The target is a phage tail terminator protein from Thermodesulfobacteriota.

Target sequence: MDLLADRESIITALQGGVTAAKSVEPFAGDITELLRDTAKKPSLHVLYAGGNYGKQRIMGGASISAPTRKVWTILIAASGRRSNADTSTDVLALIAAIGEALTGLKLDTSRRLWPLQDEHLLGKNGVLIHGYDFEVEKEV

Starting nanobody, numbered sequentially along the chain: DVQLVESGGGLVQPGGSLRLSCAASESIAGWRMLAWYRQGPGEQRELVAVILGQTVPWYADSVKGRFTISRDNAKNMVYLLMSNLRPEDTAVYYCNRNENAPWGQGTQVTVSS

Predicted starting complex, target first:
Amino acid sequence: MDLLADRESIITALQGGVTAAKSVEPFAGDITELLRDTAKKPSLHVLYAGGNYGKQRIMGGASISAPTRKVWTILIAASGRRSNADTSTDVLALIAAIGEALTGLKLDTSRRLWPLQDEHLLGKNGVLIHGYDFEVEKEV
Amino acid sequence: DVQLVESGGGLVQPGGSLRLSCAASESIAGWRMLAWYRQGPGEQRELVAVILGQTVPWYADSVKGRFTISRDNAKNMVYLLMSNLRPEDTAVYYCNRNENAPWGQGTQVTVSS
Repeated sequence: MDLLADRESIITALQGGVTAAKSVEPFAGDITELLRDTAKKPSLHVLYAGGNYGKQRIMGGASISAPTRKVWTILIAASGRRSNADTSTDVLALIAAIGEALTGLKLDTSRRLWPLQDEHLLGKNGVLIHGYDFEVEKEV
Repeated sequence: DVQLVESGGGLVQPGGSLRLSCAASESIAGWRMLAWYRQGPGEQRELVAVILGQTVPWYADSVKGRFTISRDNAKNMVYLLMSNLRPEDTAVYYCNRNENAPWGQGTQVTVSS
């Protein structure tokens, strides 16, 4: 499994499918820059969330000791207010476009992305951050 | 409902240290974000520290270099290590996973000579 190649595939799919995003890039680890209200918003930031326990949704199975999941998070950083004509993109529209771009995306012949959950995370400085998780599902 | 119980507050002298703890009623391993907030007397609740994903910290400018957020998924605990405390750090401190989740009671930190 090549995490760098997987990230490139995700970024490429988002660039092609989420045209309302002003930028799509790897998350650089700088939350201060993520929260800066700039003309580059809305922006998407691709974060490998790690092989951690995932919350079981409606996929079934006991979640008491869930197996390690490989999860990619798309961070949506959107301006809630801007000084010129409102160019804020509706976060709901971005969520829908991300879902269309990434649901079922083939990472290789045996693995594809599948949506797991999305949720609001935080807001500060007129910027809100929303997270949208995708798990790597292995086909038989 | 997820419940969060903050503890570890108390009265401390300026320059002192405290470690705040936050116990969750369910596994935090899948939580994408964990944060500490504080609310001073007559003030709005403000964001103090965030851990995004498993390892990426952020701190408000007023506490950077003095506070450290951490998570221990095995114990379902979130911590805030506070050092070099100042009177302006006096507040009720809350932890949460996002702004929409229910708030706990918080833990009082008082920094006074």

All structures and binding effects here are computed predictions, not measurements.

If Ala29Ser were the only change to the starting nanobody, would binding stay the same? Yes, the prediction is about even. In CDR1, alanine rests against the target's Tyr53, while the more polar serine finds no steady partner. That contact seems to matter little, and the starting design remains the parent sequence.

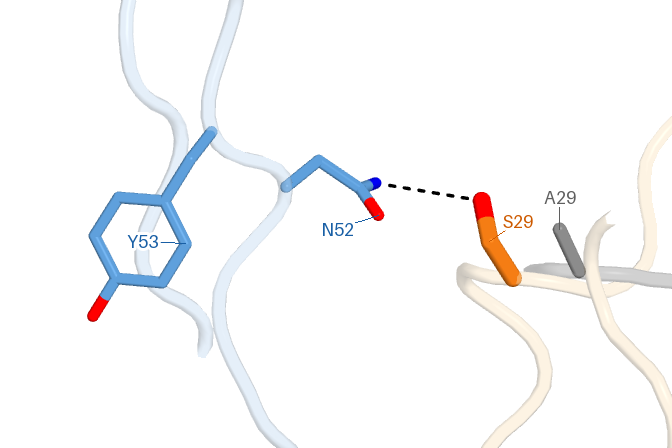
Ala29Ser, with the old side chain in gray, the new one in orange, and target residues Asn52 and Tyr53 in blue. In every panel, a dashed line is a polar contact in that particular model; a bond that most other predictions lack is treated as absent in the text.

Could Glu99Ile weaken the interaction? Yes, it is predicted to. This CDR3 glutamate hydrogen bonds to the target's His120 and Gly123 backbone and lies against Leu122. Isoleucine only touches His120, and its hydrocarbon side chain cannot replace those bonds, which probably explains the loss. Glutamate stays.

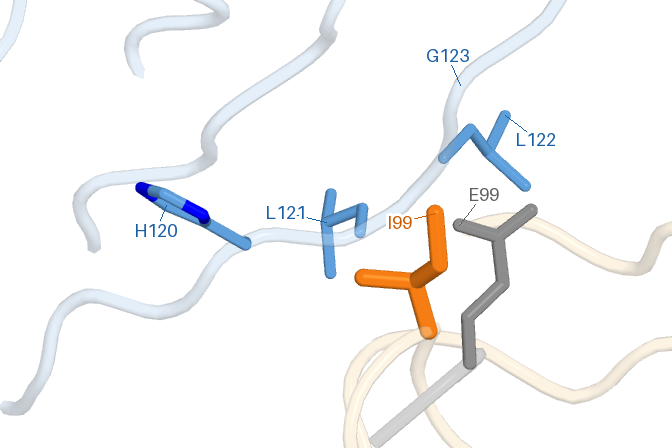
Glu99Ile beside target residues His120 through Gly123.

Does combining Arg32Tyr, Gln54Glu and Trp58Met favor binding or disfavor it? The prediction disfavors it. In the parent sequence, Arg32 forms salt bridges with the target's Glu119 and Asp133, Trp58 covers the target's Ile31, Thr32 and Lys124, and Gln54 is peripheral. The variant cannot be placed reliably, so its contacts are unknown, and it is dropped.

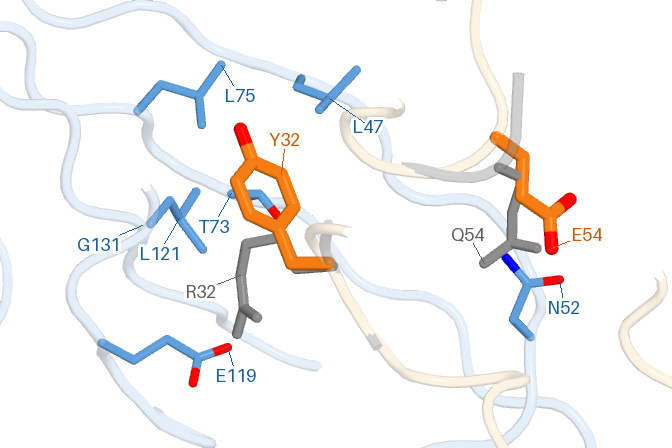
Arg32Tyr and Gln54Glu laid onto the parent's pose, near target residues Asn52, Glu119 and Leu121.

If a variant with Arg32Gly, Leu52Ser and Trp58Phe were built, would it beat the parent sequence? Probably not; it is predicted to fall far short. All three side chains shrink, including the leucine that sits among the target's hydrophobic Phe27, Ile31 and Leu75. No dependable pose emerges, but losing both charge and nonpolar surface is a plausible cause. None of the mutations is kept.

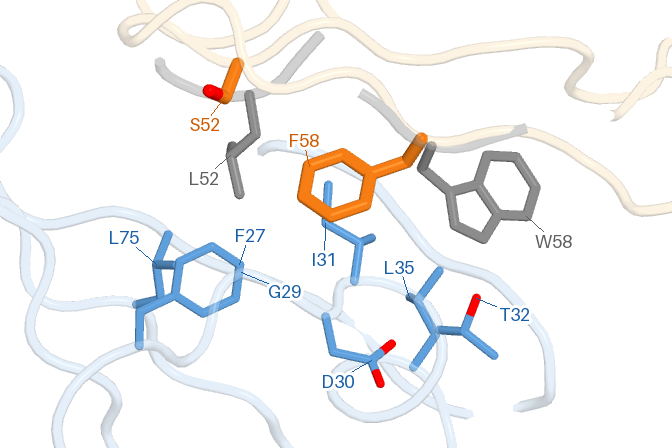
Trp58Phe and Leu52Ser laid onto the parent's pose, near target residues Phe27, Ile31, Thr32 and Leu75.

Is binding diminished with Arg32Gln, Val50Arg and Leu52Phe? Yes, predicted binding drops sharply, and the parent sequence stands. Glutamine lacks the charge for salt bridges, arginine replaces a small nonpolar neighbor of the target's Leu122, and phenylalanine needs more room than leucine. Any of these could hurt, and the modelled pose is too uncertain to say which.

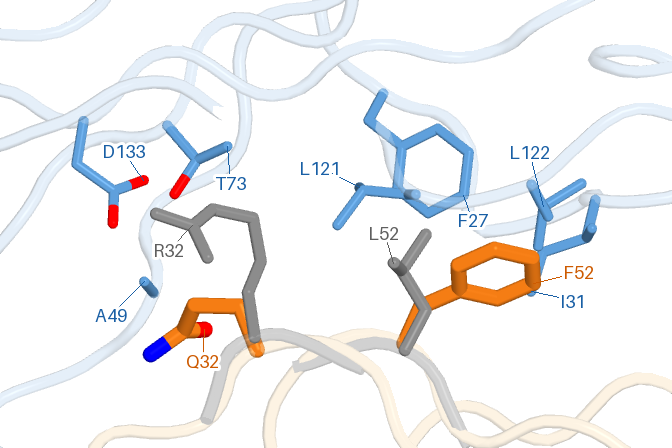
Arg32Gln and Leu52Phe laid onto the parent's pose, near target residues Phe27, Ile31, Leu121 and Asp133.

With Asn98Ser as the only difference, would binding remain the same? Yes, it is expected to be similar. Asparagine hydrogen bonds to the target's Glu119 and touches Leu121, whereas serine bonds to the target's His120 backbone. One polar contact apparently substitutes for another, and the parent sequence is unchanged.

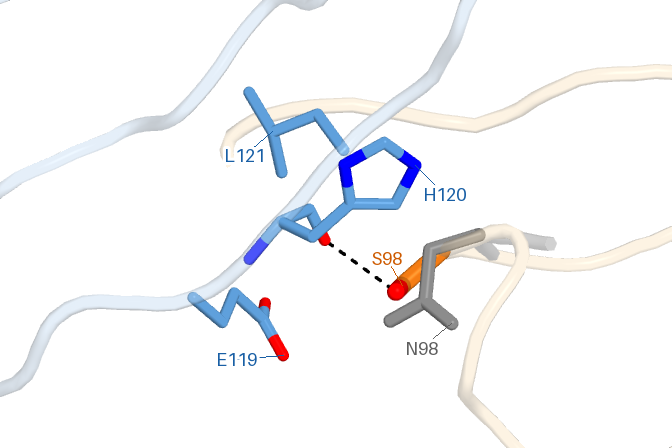
Asn98Ser beside target residues Glu119, His120 and Leu121.

Could Arg32His, Glu99Lys and Asn100Asp together weaken the interaction? Yes, the predicted loss is large. Histidine is shorter than arginine and mostly neutral, so it likely suits the target's acidic pair poorly. Lysine reverses the charge beside the target's His120, which the binder's Asn100 only grazes. With no trustworthy pose, the effects cannot be separated, and all three mutations are discarded.

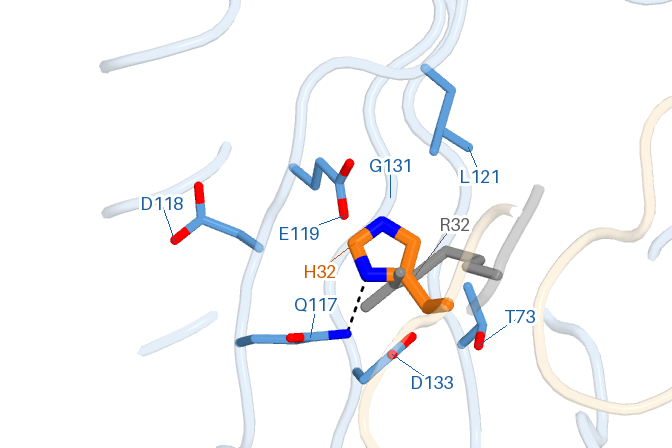
Arg32His among target residues Gln117, Glu119, Leu121 and Asp133.

Does the set Leu52Glu, Val56Ala and Glu99Arg help binding or hinder it? It is predicted to hinder it greatly and is not adopted. The binder's Leu52 and Val56 both lean on the target's Phe27 and Ile31, where added charge and lost bulk are probably unwelcome. Arginine also cannot accept hydrogen bonds as glutamate does. Where this variant would sit is unresolved.

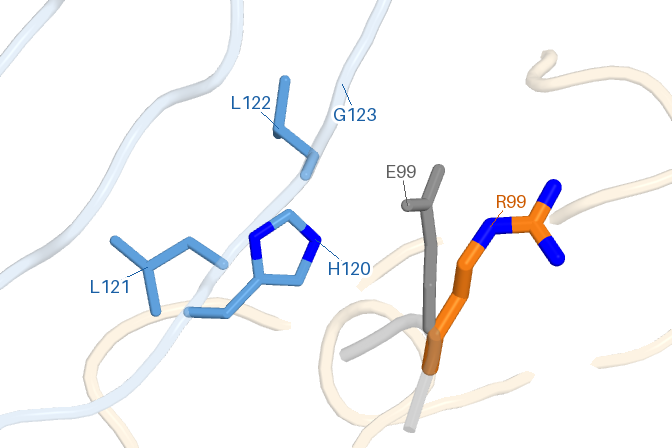
Glu99Arg laid onto the parent's pose, beside target residues His120 through Gly123.

Would a Val56Tyr variant outdo the parent sequence? Most likely, yes, and by a wide predicted margin. In CDR2, valine contacts the target's Phe27, Gly29 and Ile31. Tyrosine keeps the first two and trades Ile31 for the target's Leu47, suggesting that a long, flat ring fits this nonpolar surface better. This variant becomes the parent sequence.

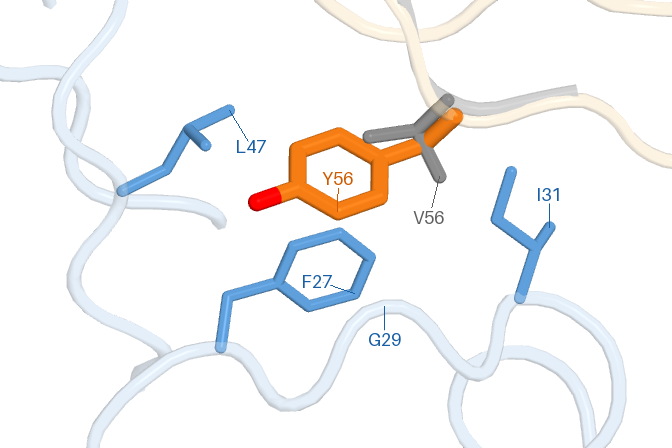
Val56Tyr with target residues Phe27, Gly29, Ile31 and Leu47.

Is binding reduced in a variant with Pro57Thr, Trp58Tyr and Glu99Asp? No, it is predicted to hold about level. Tyrosine loses tryptophan's hydrogen bond to the target's Thr32 but reaches the nearby Leu35. Aspartate preserves glutamate's bonds, the binder's Asn100 settles against the target's His120, and binder position 57 stays marginal. Gains and losses may cancel, and the variant is set aside.

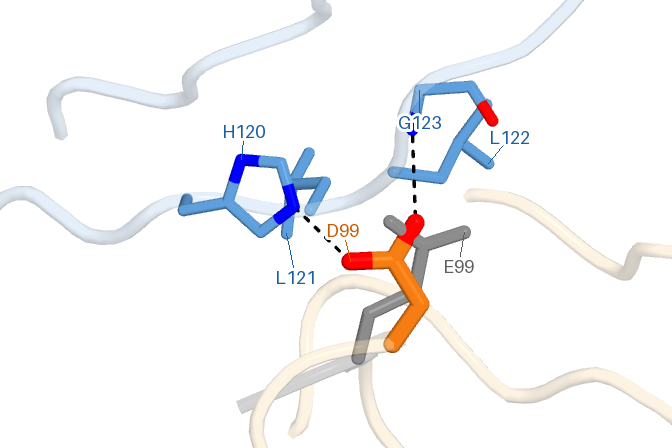
Glu99Asp beside target residues His120 through Gly123.

If Pro57Thr, Asn98Ser and Glu99Asp were the only differences, would binding be unchanged? No, it is predicted to increase. Serine again exchanges contacts with the target's Glu119 and Leu121 for a bond to the His120 backbone, while aspartate keeps the existing hydrogen bonds and threonine only brushes the target's Ile31. The binder's Asn100 gains contact with His120, and its Val50 eases away from the target's Leu122. Shorter side chains may seat CDR3 better along this strand, though no single mutation can claim the gain. All three join the parent sequence.

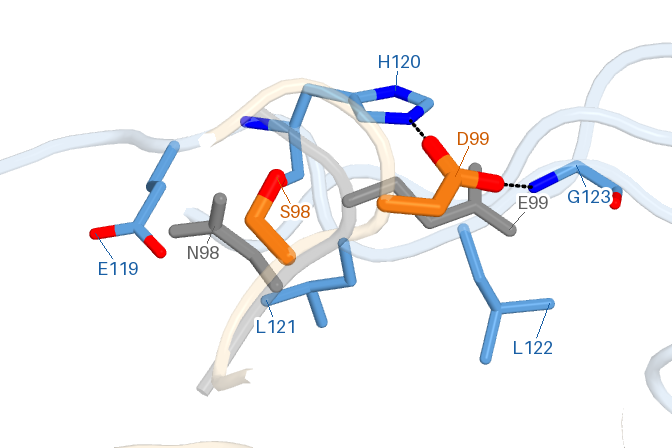
Glu99Asp and Asn98Ser along target residues Glu119 through Gly123.

Could Arg32Tyr alone weaken the interaction? Yes, severely, according to the prediction. Tyrosine still touches the target's Gln117 and Asp133, but the salt bridges vanish, along with packing against Thr73 and Leu121. The binder's Leu52 also loses the target's Phe27 and Leu75. New hydrogen bonds elsewhere apparently cannot compensate, which argues for a long, positive side chain here. Arginine is retained.

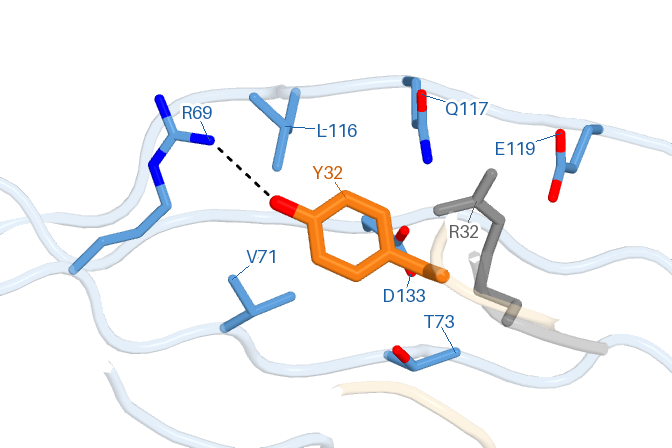
Arg32Tyr among target residues Thr73, Gln117, Glu119 and Asp133.

Does Asp99Leu favor binding or disfavor it? It disfavors it in the prediction. Leucine lies against the target's His120, Leu121 and Leu122 and makes a backbone hydrogen bond, but aspartate's side-chain bonds are gone. The binder's Ser98 and Asn100 also let go of His120. As with isoleucine, nonpolar contact seems a poor exchange for hydrogen bonding, so aspartate stays.

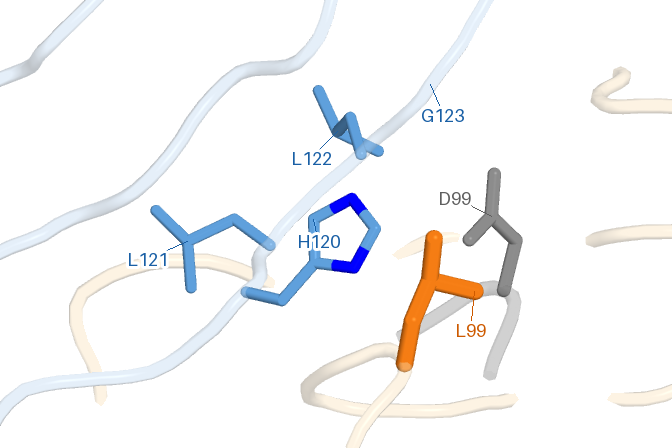
Asp99Leu beside target residues His120 through Gly123.

Assuming a variant with Arg32Tyr, Leu52Asp and Asp99Phe were made, would it bind better than the parent sequence? Probably not; it is computed to be far worse and is dropped. No reliable pose is found. The mutations remove the salt-bridging arginine, put charge at a hydrophobic patch and take a hydrogen bond acceptor from CDR3, each a plausible cost.

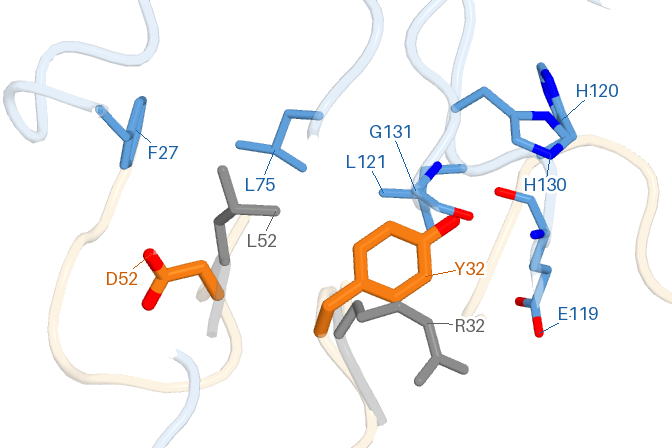
Arg32Tyr and Leu52Asp laid onto the parent's pose, near target residues Phe27, Leu75 and Glu119.

Is binding diminished by Val50Thr? Yes, the predicted drop is large, so valine is kept. Valine only skims the target's Ile31 and Leu122, and the similarly sized threonine skims Ile31. Nearby packing shifts, with the binder's Trp58 losing the target's Lys124. A hydroxyl may be costly in these nonpolar surroundings, but the contacts do not explain so large an effect.

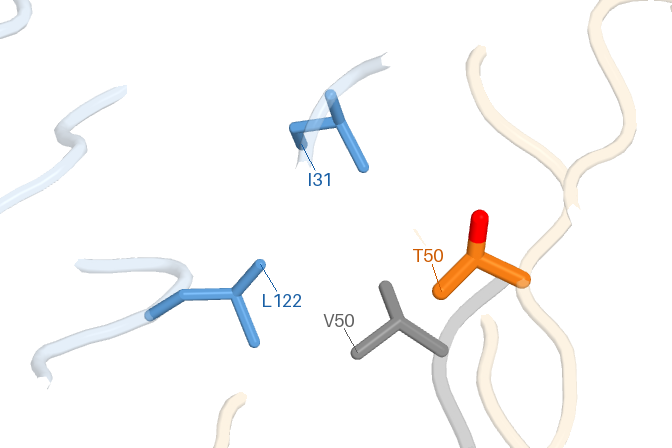
Val50Thr with target residues Ile31 and Leu122.

Would binding stay the same with only Met33Trp, Val50Leu and Tyr56Ile introduced? No, it is expected to fall steeply. Tryptophan keeps methionine's contacts with the target's Leu121 and Leu122, and leucine meets the target's Ile31. Isoleucine, however, gives up the target's Phe27 and Gly29 and hardly reaches its Leu47. Losing the tyrosine ring may contribute, although this variant does not isolate it. The parent sequence stands.

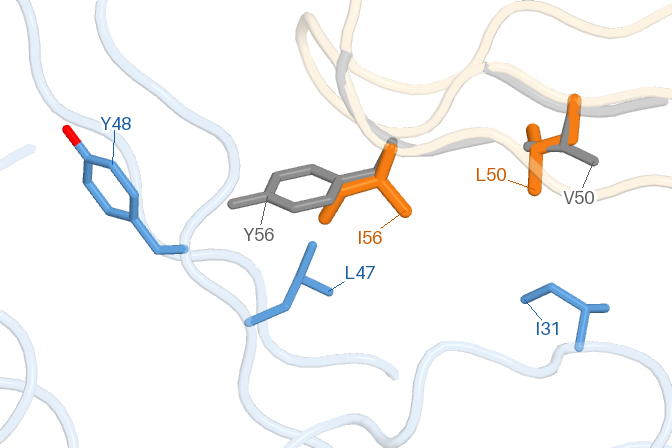
Tyr56Ile and Val50Leu near target residues Ile31, Leu47 and Tyr48, with the parent laid onto the variant's pose.

Could Tyr56Leu loosen the interaction? Yes, predicted binding is much weaker. Leucine touches the target's Phe27 and Gly29 but misses its Leu47, and the binder's Arg32 and Leu52 lose some packing too. Like valine, it seems unable to span the patch as the aromatic ring does, so tyrosine remains.

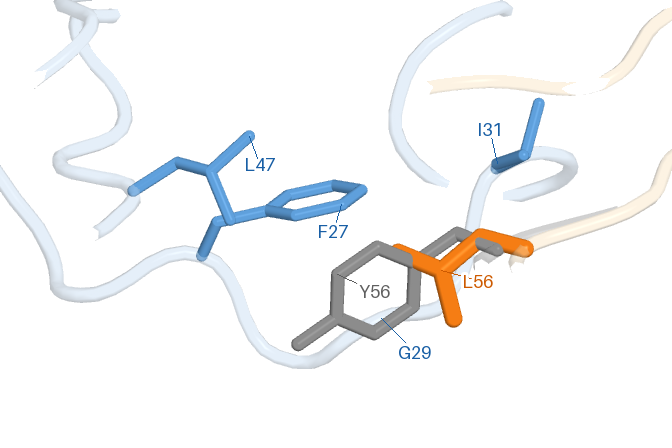
Tyr56Leu with target residues Phe27, Gly29, Ile31 and Leu47.

Do Arg97Tyr, Ser98Thr and Asp99Glu work for binding or against it? Against it, the prediction says. Tyrosine gives up arginine's salt bridge to the target's Glu119, and threonine swaps serine's bond to the target's His120 backbone for contact with Glu119 and Leu121. Glutamate matches aspartate's contacts, so the lost polar links are the likelier cause, though neither is tested alone. The variant is not carried forward.

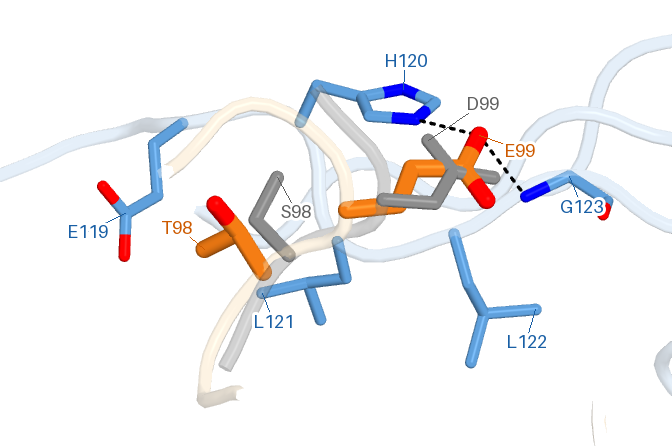
Asp99Glu and Ser98Thr along target residues Glu119 through Gly123.

The best design overall carries Val56Tyr, Pro57Thr, Asn98Ser and Glu99Asp. Its interface is confidently modelled, and it is predicted to bind far better than the starting nanobody.

Final sequence: DVQLVESGGGLVQPGGSLRLSCAASESIAGWRMLAWYRQGPGEQRELVAVILGQTYTWYADSVKGRFTISRDNAKNMVYLLMSNLRPEDTAVYYCNRSDNAPWGQGTQVTVSS

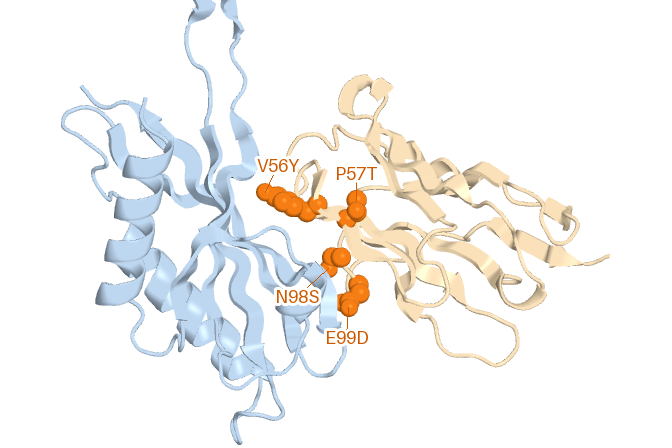
The whole final complex, with the target in pale blue, the binder in pale orange and the side chains that differ from the start as orange spheres.

The predictions favor a binder that brings positive charge to the target's acidic residues. The binder's Arg32 pairs with the target's Glu119 and Asp133, supported by its Arg97 at Glu119. Every variant replacing Arg32 fares worse, though only tyrosine is tested alone.

Over the target's Phe27, Ile31, Leu47 and Leu75, they favor a hydrophobic CDR2: leucine at 52, a large aromatic at 58 and especially tyrosine at 56, the one mutation that gives a large predicted gain by itself. Along the target strand from His120 to Gly123, they favor short hydrogen-bonding side chains, with the binder's Ser98 and Asp99 in the best combination and its Met33 covering the strand's leucines.

The changes to avoid in the binder, by these predictions, are removing the charge at 32, placing an aliphatic residue at 56 or a hydrophobic one at 99, and exchanging Val50 for polar threonine. Polar or charged residues at 52 also look unfavorable, although they appear only alongside other mutations.